# Shaping a Minibinder for a ThiN Domain

The target is a thiamine-phosphate synthase ThiN domain-containing protein from Sulfolobales, and the sequence used may be a single domain of it. Its binding site consists mostly of loops and strands, with an exposed hydrophobic stretch flanked by charged side chains.

Target sequence: MNEREEVLIKLKQAVDNFVSEDRAYLLIPEIRTNIGYAISDAKSVNDVAAIPGRLTVAFNRVIYCLPPAFGASDHVARVILTAMSFDKKKRSSINLKYYKDIVEKLPREDTFIFNREEEPEESRKAEGHTMNFMMKRAYEKLNKIPTYVVDLGGYGKEPTIFILEEDPLIVVKKALDLLRFLE

Starting binder, 94 residues: QLFPKTDEEELEAFLIMVENPKYFLEDFVGYEDGEAVVHENFNPEVIEMLDNLFEKFLGIKFTDILEEAKTEEKLEKVVERLQKKLEELRKKQQ

In silico complex, binder last:
Amino acid sequence: MNEREEVLIKLKQAVDNFVSEDRAYLLIPEIRTNIGYAISDAKSVNDVAAIPGRLTVAFNRVIYCLPPAFGASDHVARVILTAMSFDKKKRSSINLKYYKDIVEKLPREDTFIFNREEEPEESRKAEGHTMNFMMKRAYEKLNKIPTYVVDLGGYGKEPTIFILEEDPLIVVKKALDLLRFLE
Amino acid sequence: QLFPKTDEEELEAFLIMVENPKYFLEDFVGYEDGEAVVHENFNPEVIEMLDNLFEKFLGIKFTDILEEAKTEEKLEKVVERLQKKLEELRKKQQ
């Protein structure tokens, strides 16, 4: 089995694990959630598998419409590829709804909180520049790419929690663990 | 199973996927200086899947939607058109 097939199979399992959790819908932001997984030497969006159309909510349950595919999401792929430019092991990510209660309980030594007011105005005009600036600041502050990156939003962008890990099973497990803070 | 198994399940999943067309389209279209920046290397398999769903349920191709959304101003009009079509489709389900 080649690496691209392995990526698709593992991503499918991770997505189904996330969807099977009854309370997972609480983590879905307005822009919706995607889960991405890159091959080890990914160079472009087409080297990152994700869910076309994202994970959505119906009747307090997470659903999805289409199977995992490479080149299926510009956004989560850019998160992963940018993180990989600093740490090649960060091959998987998920975007989640922001909650203050969650962010306050994240491990400080493995969390970077990004305030867009710190970004130069010129960089804010392109989302790829913002992603690059955010990851660079995280790396400079923590001397690593952390597991949790929190974008506080603003300037027309919804606040978001990103989880970055080596594979999507770990990403989903950590995402679902956050539900314990929403009681 | 959360993957659609019947035409009825597929329709419901489709309607929810595209419920907010602006959010749905953000994975496929960005803007620089008000002009669309379309992902150059779209996976043809993904495009084909979306064309099939849009054509089946809305009678329009997804690639036509992308072509219409060339500017932020035109995106707003495309979103309004899609919202009308989705509303009409939901009424038929009742």

All structures and binding effects here are computed, not measured, and may be mistaken. Each mutant is built from and compared with the reference, the best design so far. Swaps are always in the binder.

## 1. E12I, F24H and L50I

Together, E12I, F24H and L50I rank far worse than the starting reference. Originally, E12 in helix 1 grazes target F59, F24 in helix 2 rests on target G53, and L50 in helix 3 lies against target L66. The swaps remove a charge, make a ring more polar and move a branch point. The mutant has no reliable modelled placement, and no individual swap can be blamed.

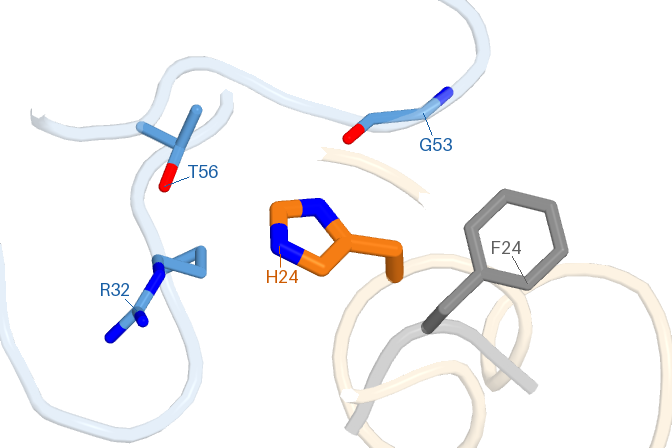
F24H near target R32, G53 and T56, with the old side chain gray, the new one orange and target residues blue. These views use one predicted model apiece and draw its polar contacts as dashes; the text follows the consensus of the predictions, so the two can differ.

## 2. N43L

N43L is predicted to be harmless, with no gain to carry forward. The loop asparagine hydrogen-bonds to the backbone of target F70. Leucine cannot do this and instead leans on target N46 and F70, while binder D27 loses touch with target S73. The new packing may offset what is lost.

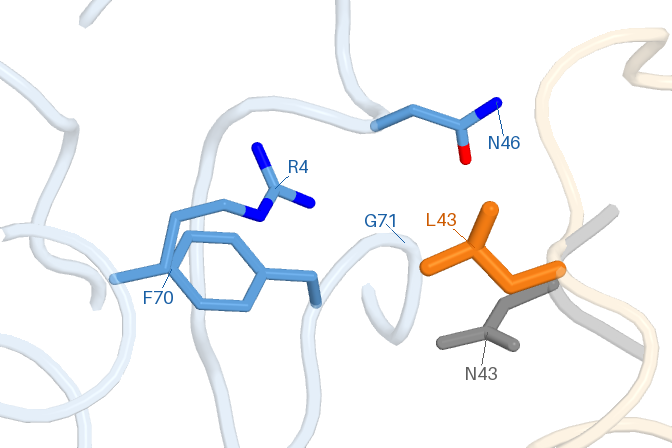
N43L beside target N46, F70 and G71.

## 3. A13S, D27T and N43L

Combining A13S, D27T and N43L gives a mutant that underperforms badly in silico. In the reference, A13 in helix 1 touches target C65, and D27 in helix 2 forms a salt bridge with target R54 and a hydrogen bond to target S73. Serine adds polarity at a nonpolar contact, and threonine removes the charge. No dependable complex emerges. Since N43L alone is tolerated, suspicion falls on the other swaps or the combination.

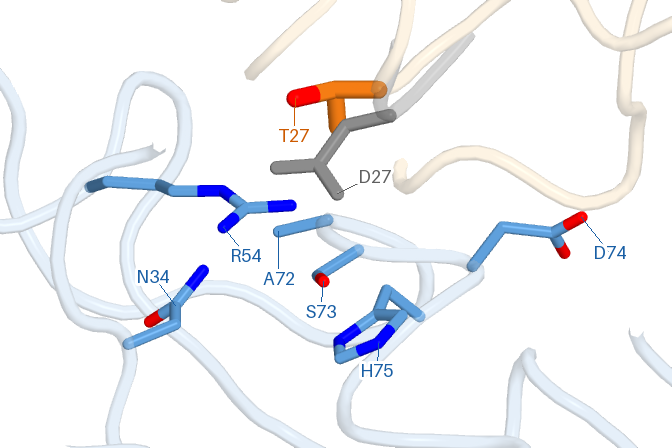
D27T laid onto the reference pose, near target R54, S73 and D74.

## 4. F24L and V46W

The pair F24L and V46W is predicted to be very harmful. Leucine replaces the ring over target G53, and tryptophan replaces a compact helix 3 valine nestled against target P52 and A72. Crowding by the large indole is plausible, but the mutant's position is too uncertain to show it, and neither swap is isolated.

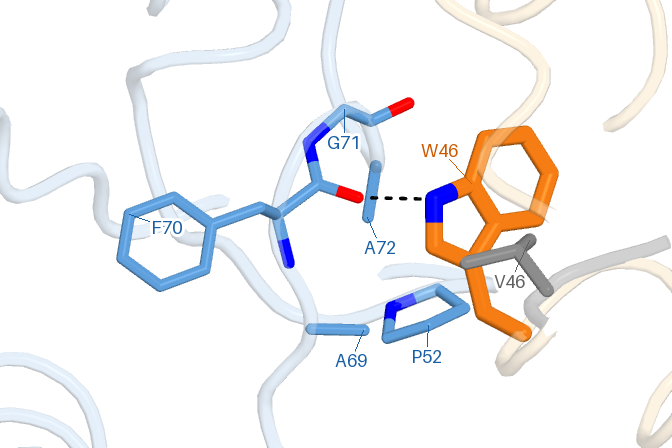
V46W near target P52, A69 and A72.

## 5. H39F

With H39F, the design ranks about level, so the reference stands. The loop histidine touches and hydrogen-bonds to target D74, whereas phenylalanine has no donor for a carboxylate and makes no lasting contact. Binder D27 gains packing against target R54. The histidine's bond appears dispensable.

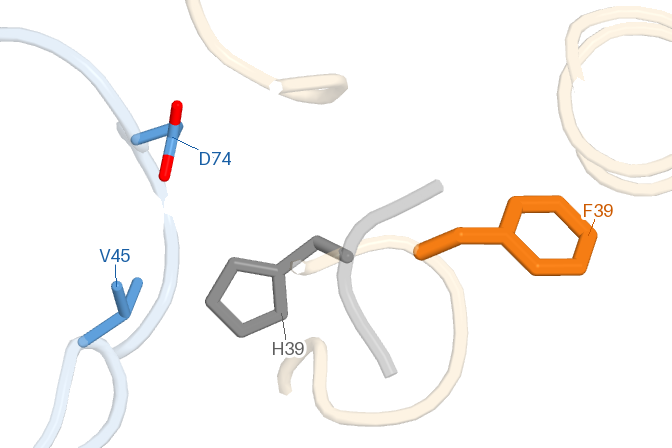
H39F near target V45 and D74.

## 6. I16A

I16A outperforms the reference in silico and replaces it. Isoleucine in helix 1 lies against target T56 and I63. Alanine gives up that packing, but its backbone hydrogen-bonds to target T56, and binder L2 reaches target D16. A smaller side chain may let the helix settle closer to the target's strands.

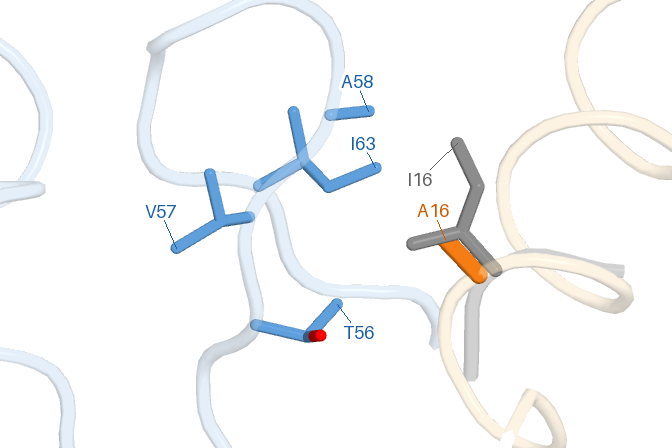
I16A beside target T56, A58 and I63.

## 7. F3Y, A16I and L53R

The mutant carrying F3Y, A16I and L53R ranks worse. In the N-terminal loop, tyrosine keeps phenylalanine's contacts with target C65, L66 and P67 and adds target Y64. The restored isoleucine meets target A58 and I63, but the backbone bond to target T56 disappears. In helix 3, arginine still touches target L66, bringing charge to a hydrophobic surface. Undoing I16A is a likely cost, though the other swaps may contribute.

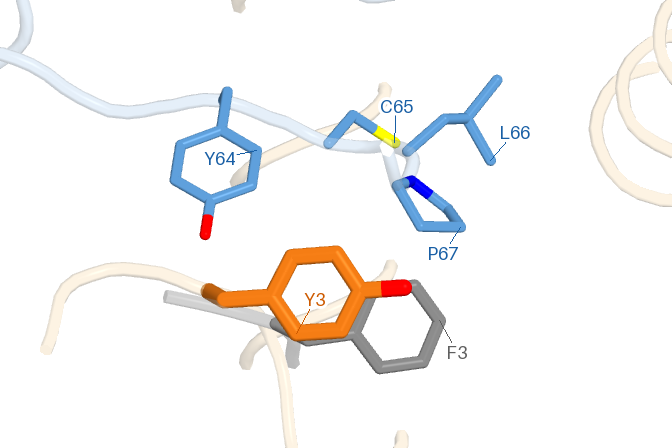
F3Y along target Y64, C65, L66 and P67.

## 8. A16R and Y23S

A16R with Y23S is predicted to be harmful. Like isoleucine, arginine reaches target A58 and I63 while the backbone bond to target T56 is lost. In helix 2, serine seems too short to replace the tyrosine ring against target E30 and I31. Either loss could explain the result.

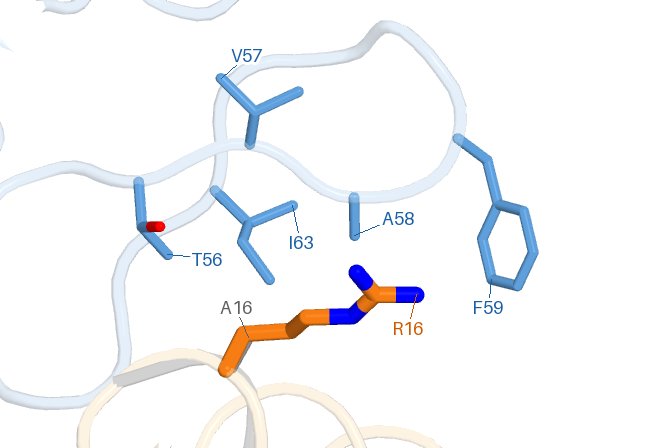
A16R near target T56, A58 and I63.

## 9. H39K and L53Y

H39K and L53Y are jointly predicted to be helpful, and this mutant becomes the reference. H39 has no persistent contact in the preceding reference, but the longer, positive lysine forms a salt bridge with target D74. Tyrosine at 53 lies on target C65, where leucine touches target L66. Binder A13 and M17 gain packing on target I63 and L66 respectively, although binder D27 releases target S73 and D74. Both swaps make chemical sense, and their contributions cannot be separated.

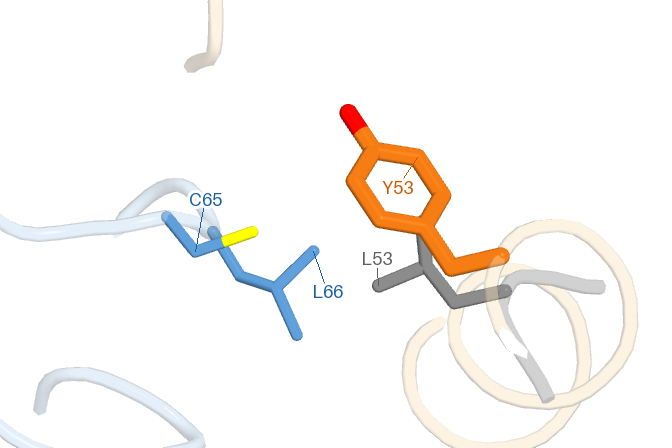
L53Y beside target C65 and L66.

## 10. F3Y, L15M and F42L

F3Y, L15M and F42L leave the ranking essentially unchanged and are not kept. F3 makes no stable contact in this reference, and tyrosine only brushes target K12, Y64 and P67. Position 15 in helix 1 stays out of the interface with either side chain, while loop position 42 loses a faint touch on target G71. Such marginal contacts fit the flat outcome.

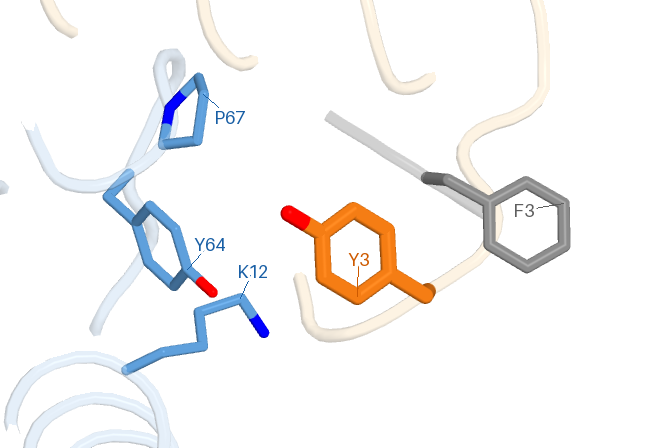
F3Y near target K12, Y64 and P67, with the old binder laid onto the new pose.

## 11. M49F

On its own, M49F ranks far worse. Methionine in helix 3 covers target L66 and P67, but phenylalanine retains only L66. Binder A13 also loses target I63, and binder M17 loses target L66. The rigid ring probably cannot follow this surface as a flexible chain does, and so disturbs the neighboring packing.

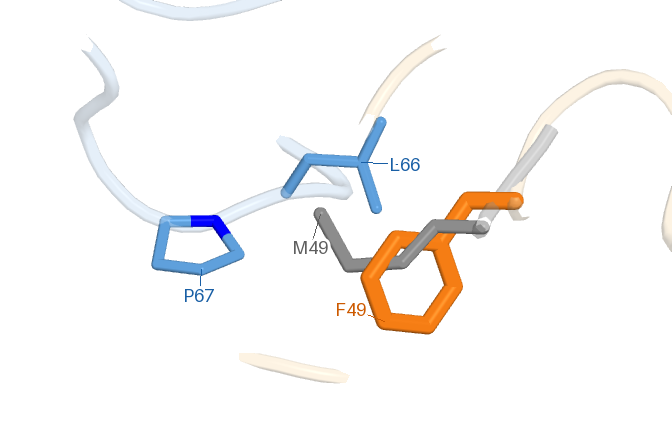
M49F against target L66 and P67.

## 12. K5E and N43P

The swaps K5E and N43P are predicted to be harmless, but the reference is retained. Loop position 5 has no regular target partner with either charge. Proline at 43 trades the hydrogen bond to target F70 for packing on target A69. The binder shifts: its E9 meets target F59 and its E26 pairs with target R54, while its A13 leaves target I63 and C65. Gains and losses seem to balance.

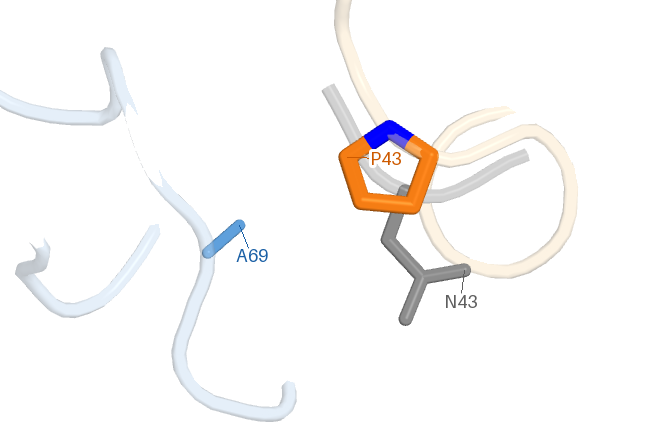
N43P near target A69, with the old binder laid onto the new pose.

## 13. E40K

E40K neither outperforms nor underperforms in silico, and it is set aside. Neither side chain at this loop position engages the target consistently, which probably explains why reversing the charge matters so little.

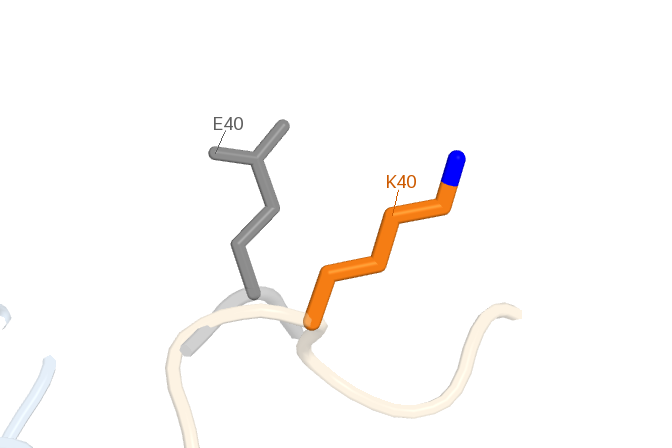
E40K, with no target residue close enough to be drawn.

## 14. A13G, E19N and F42V

A13G, E19N and F42V together underperform in silico. Without alanine's methyl group, position 13 only skims target I63 and C65, and glycine also tends to destabilize helices. At position 19 in helix 1, a salt bridge with target R32 gives way to a backbone hydrogen bond. Valine at 42 grazes target G71 much as phenylalanine does. The binder shifts and its M17 loses target L66, so weakened anchoring of helix 1 is a reasonable, unproven explanation.

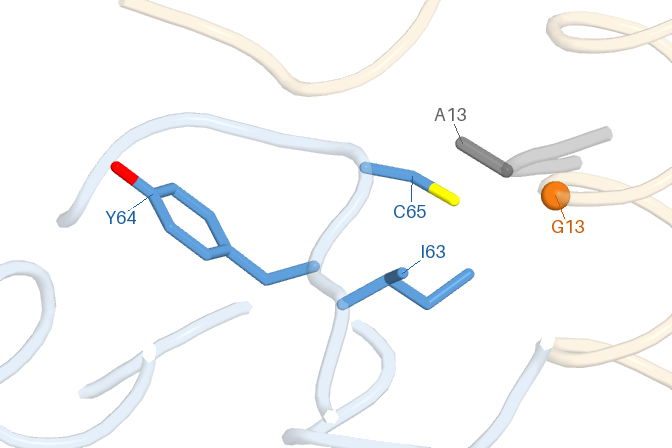
A13G beside target I63, Y64 and C65.

## 15. F3Y, N41S and N43S

The set F3Y, N41S and N43S ranks better and is carried forward as the reference. Tyrosine gives position 3 a contact with target Y64. In the loop, S41 keeps asparagine's packing on target V45 and adds a hydrogen bond to target D74. S43 preserves the bond to the backbone of target F70 and gains a backbone-to-backbone bond with target G71.

Elsewhere, binder F42 settles on target S73, binder Y23 bonds to target E30, and the backbone of binder M17 bonds to target R32, which loses its salt bridge with binder E19. The short serines may let the loop approach more closely, although no swap is tested alone.

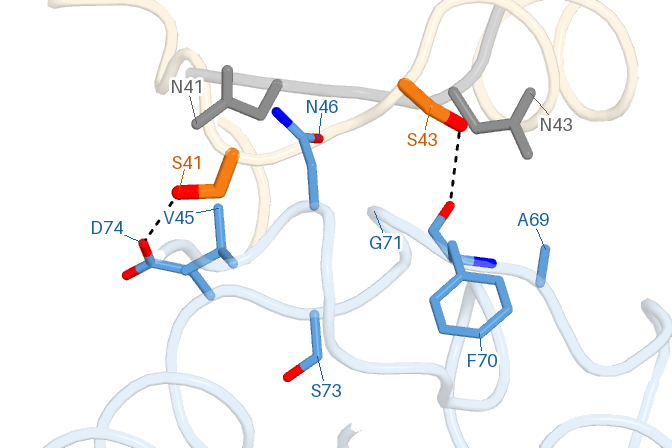
N41S and N43S near target V45, F70, G71 and D74.

## 16. F42P, S43N and V46I

Introducing F42P, S43N and V46I is predicted to be harmful. Phenylalanine now lies across target A72, S73 and D74, whereas proline barely reaches target G71. Asparagine keeps the bond to target F70 but loses the backbone pairing with target G71, and binder S41 parts from target V45 and D74. Isoleucine at 46 adds target A69 to valine's contacts, apparently too little to compensate for the loosened loop.

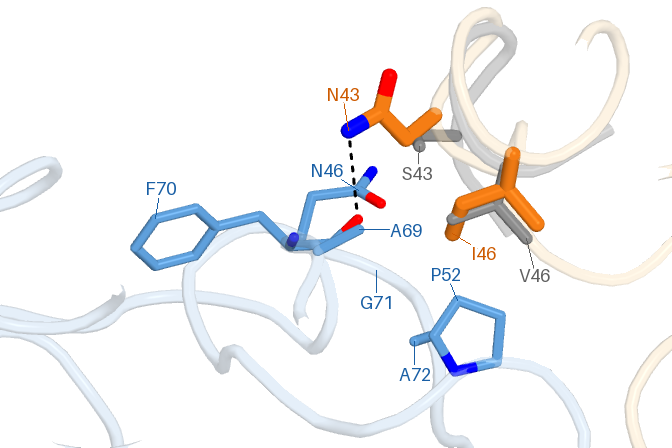
V46I and S43N near target P52, A69, F70, G71 and A72.

## 17. F24L

The single swap F24L ranks worse. Phenylalanine lightly touches target R32 and G53, and leucine only G53. Binder E12 loses its packing on target I63, and binder M17 its backbone bond to target R32, though binder E19 regains its salt bridge. The slight direct contacts explain little, so the ring may help hold helix 1 in place. This swap may also have contributed to the outcome of mutant 4.

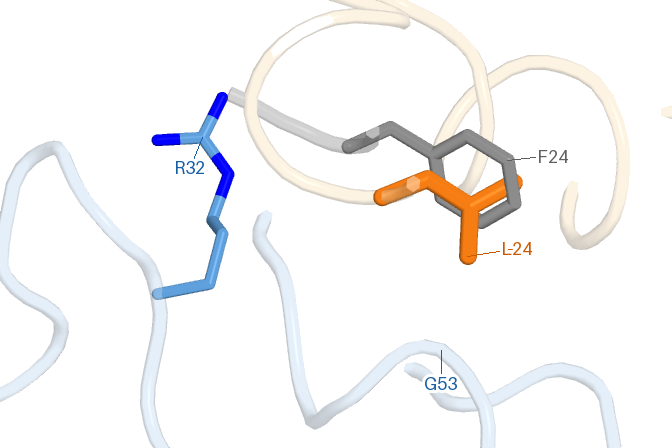
F24L near target R32 and G53.

## The final design

Mutant 15 is the best overall, carrying F3Y, I16A, H39K, N41S, N43S and L53Y. It ranks far better than the starting binder, and its interface is predicted with confidence.

Final sequence: QLYPKTDEEELEAFLAMVENPKYFLEDFVGYEDGEAVVKESFSPEVIEMLDNYFEKFLGIKFTDILEEAKTEEKLEKVVERLQKKLEELRKKQQ

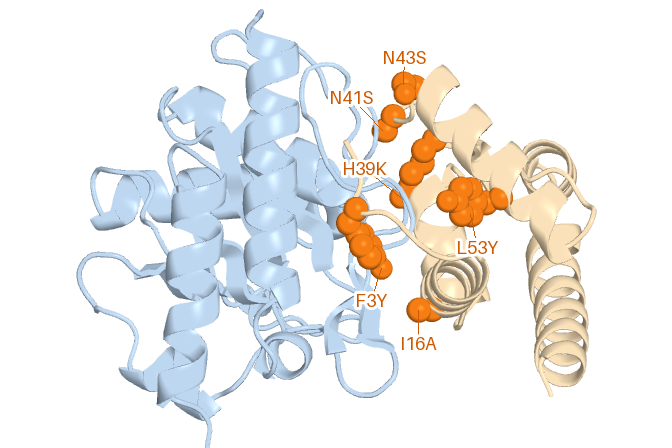
The final complex, with the target pale blue, the binder pale orange and side chains that differ from the start as orange spheres.

## What the predictions favor

The predictions favor close nonpolar packing over target I63, C65, L66 and P67, supplied by binder A13, M17, M49, L50 and Y53, with Y3 alongside on target Y64. Single swaps give the clearest guidance: a small side chain at binder position 16, flexible methionine at 49 and an aromatic ring at 24. Compact binder V46 suits target P52 and A72.

Around this patch, the favored design matches charges and hydrogen bonds. Binder E12 pairs with target R61, binder D27 with target R54 and binder K39 with target D74, while binder Y23 meets target E30 and I31. Serines at binder positions 41 and 43 bond to target D74 and the backbone of target F70 and G71, with binder F42 packing between them. Most of these preferences rest on grouped swaps or modelled contacts and are less certain.

The swaps to avoid most clearly are phenylalanine at 49, leucine at 24 and a return to isoleucine at 16. Arginine at 16, glycine or serine at 13, serine at 23, threonine at 27, proline at 42 and tryptophan at 46 also warrant caution, though each appears only in a combination that ranks worse.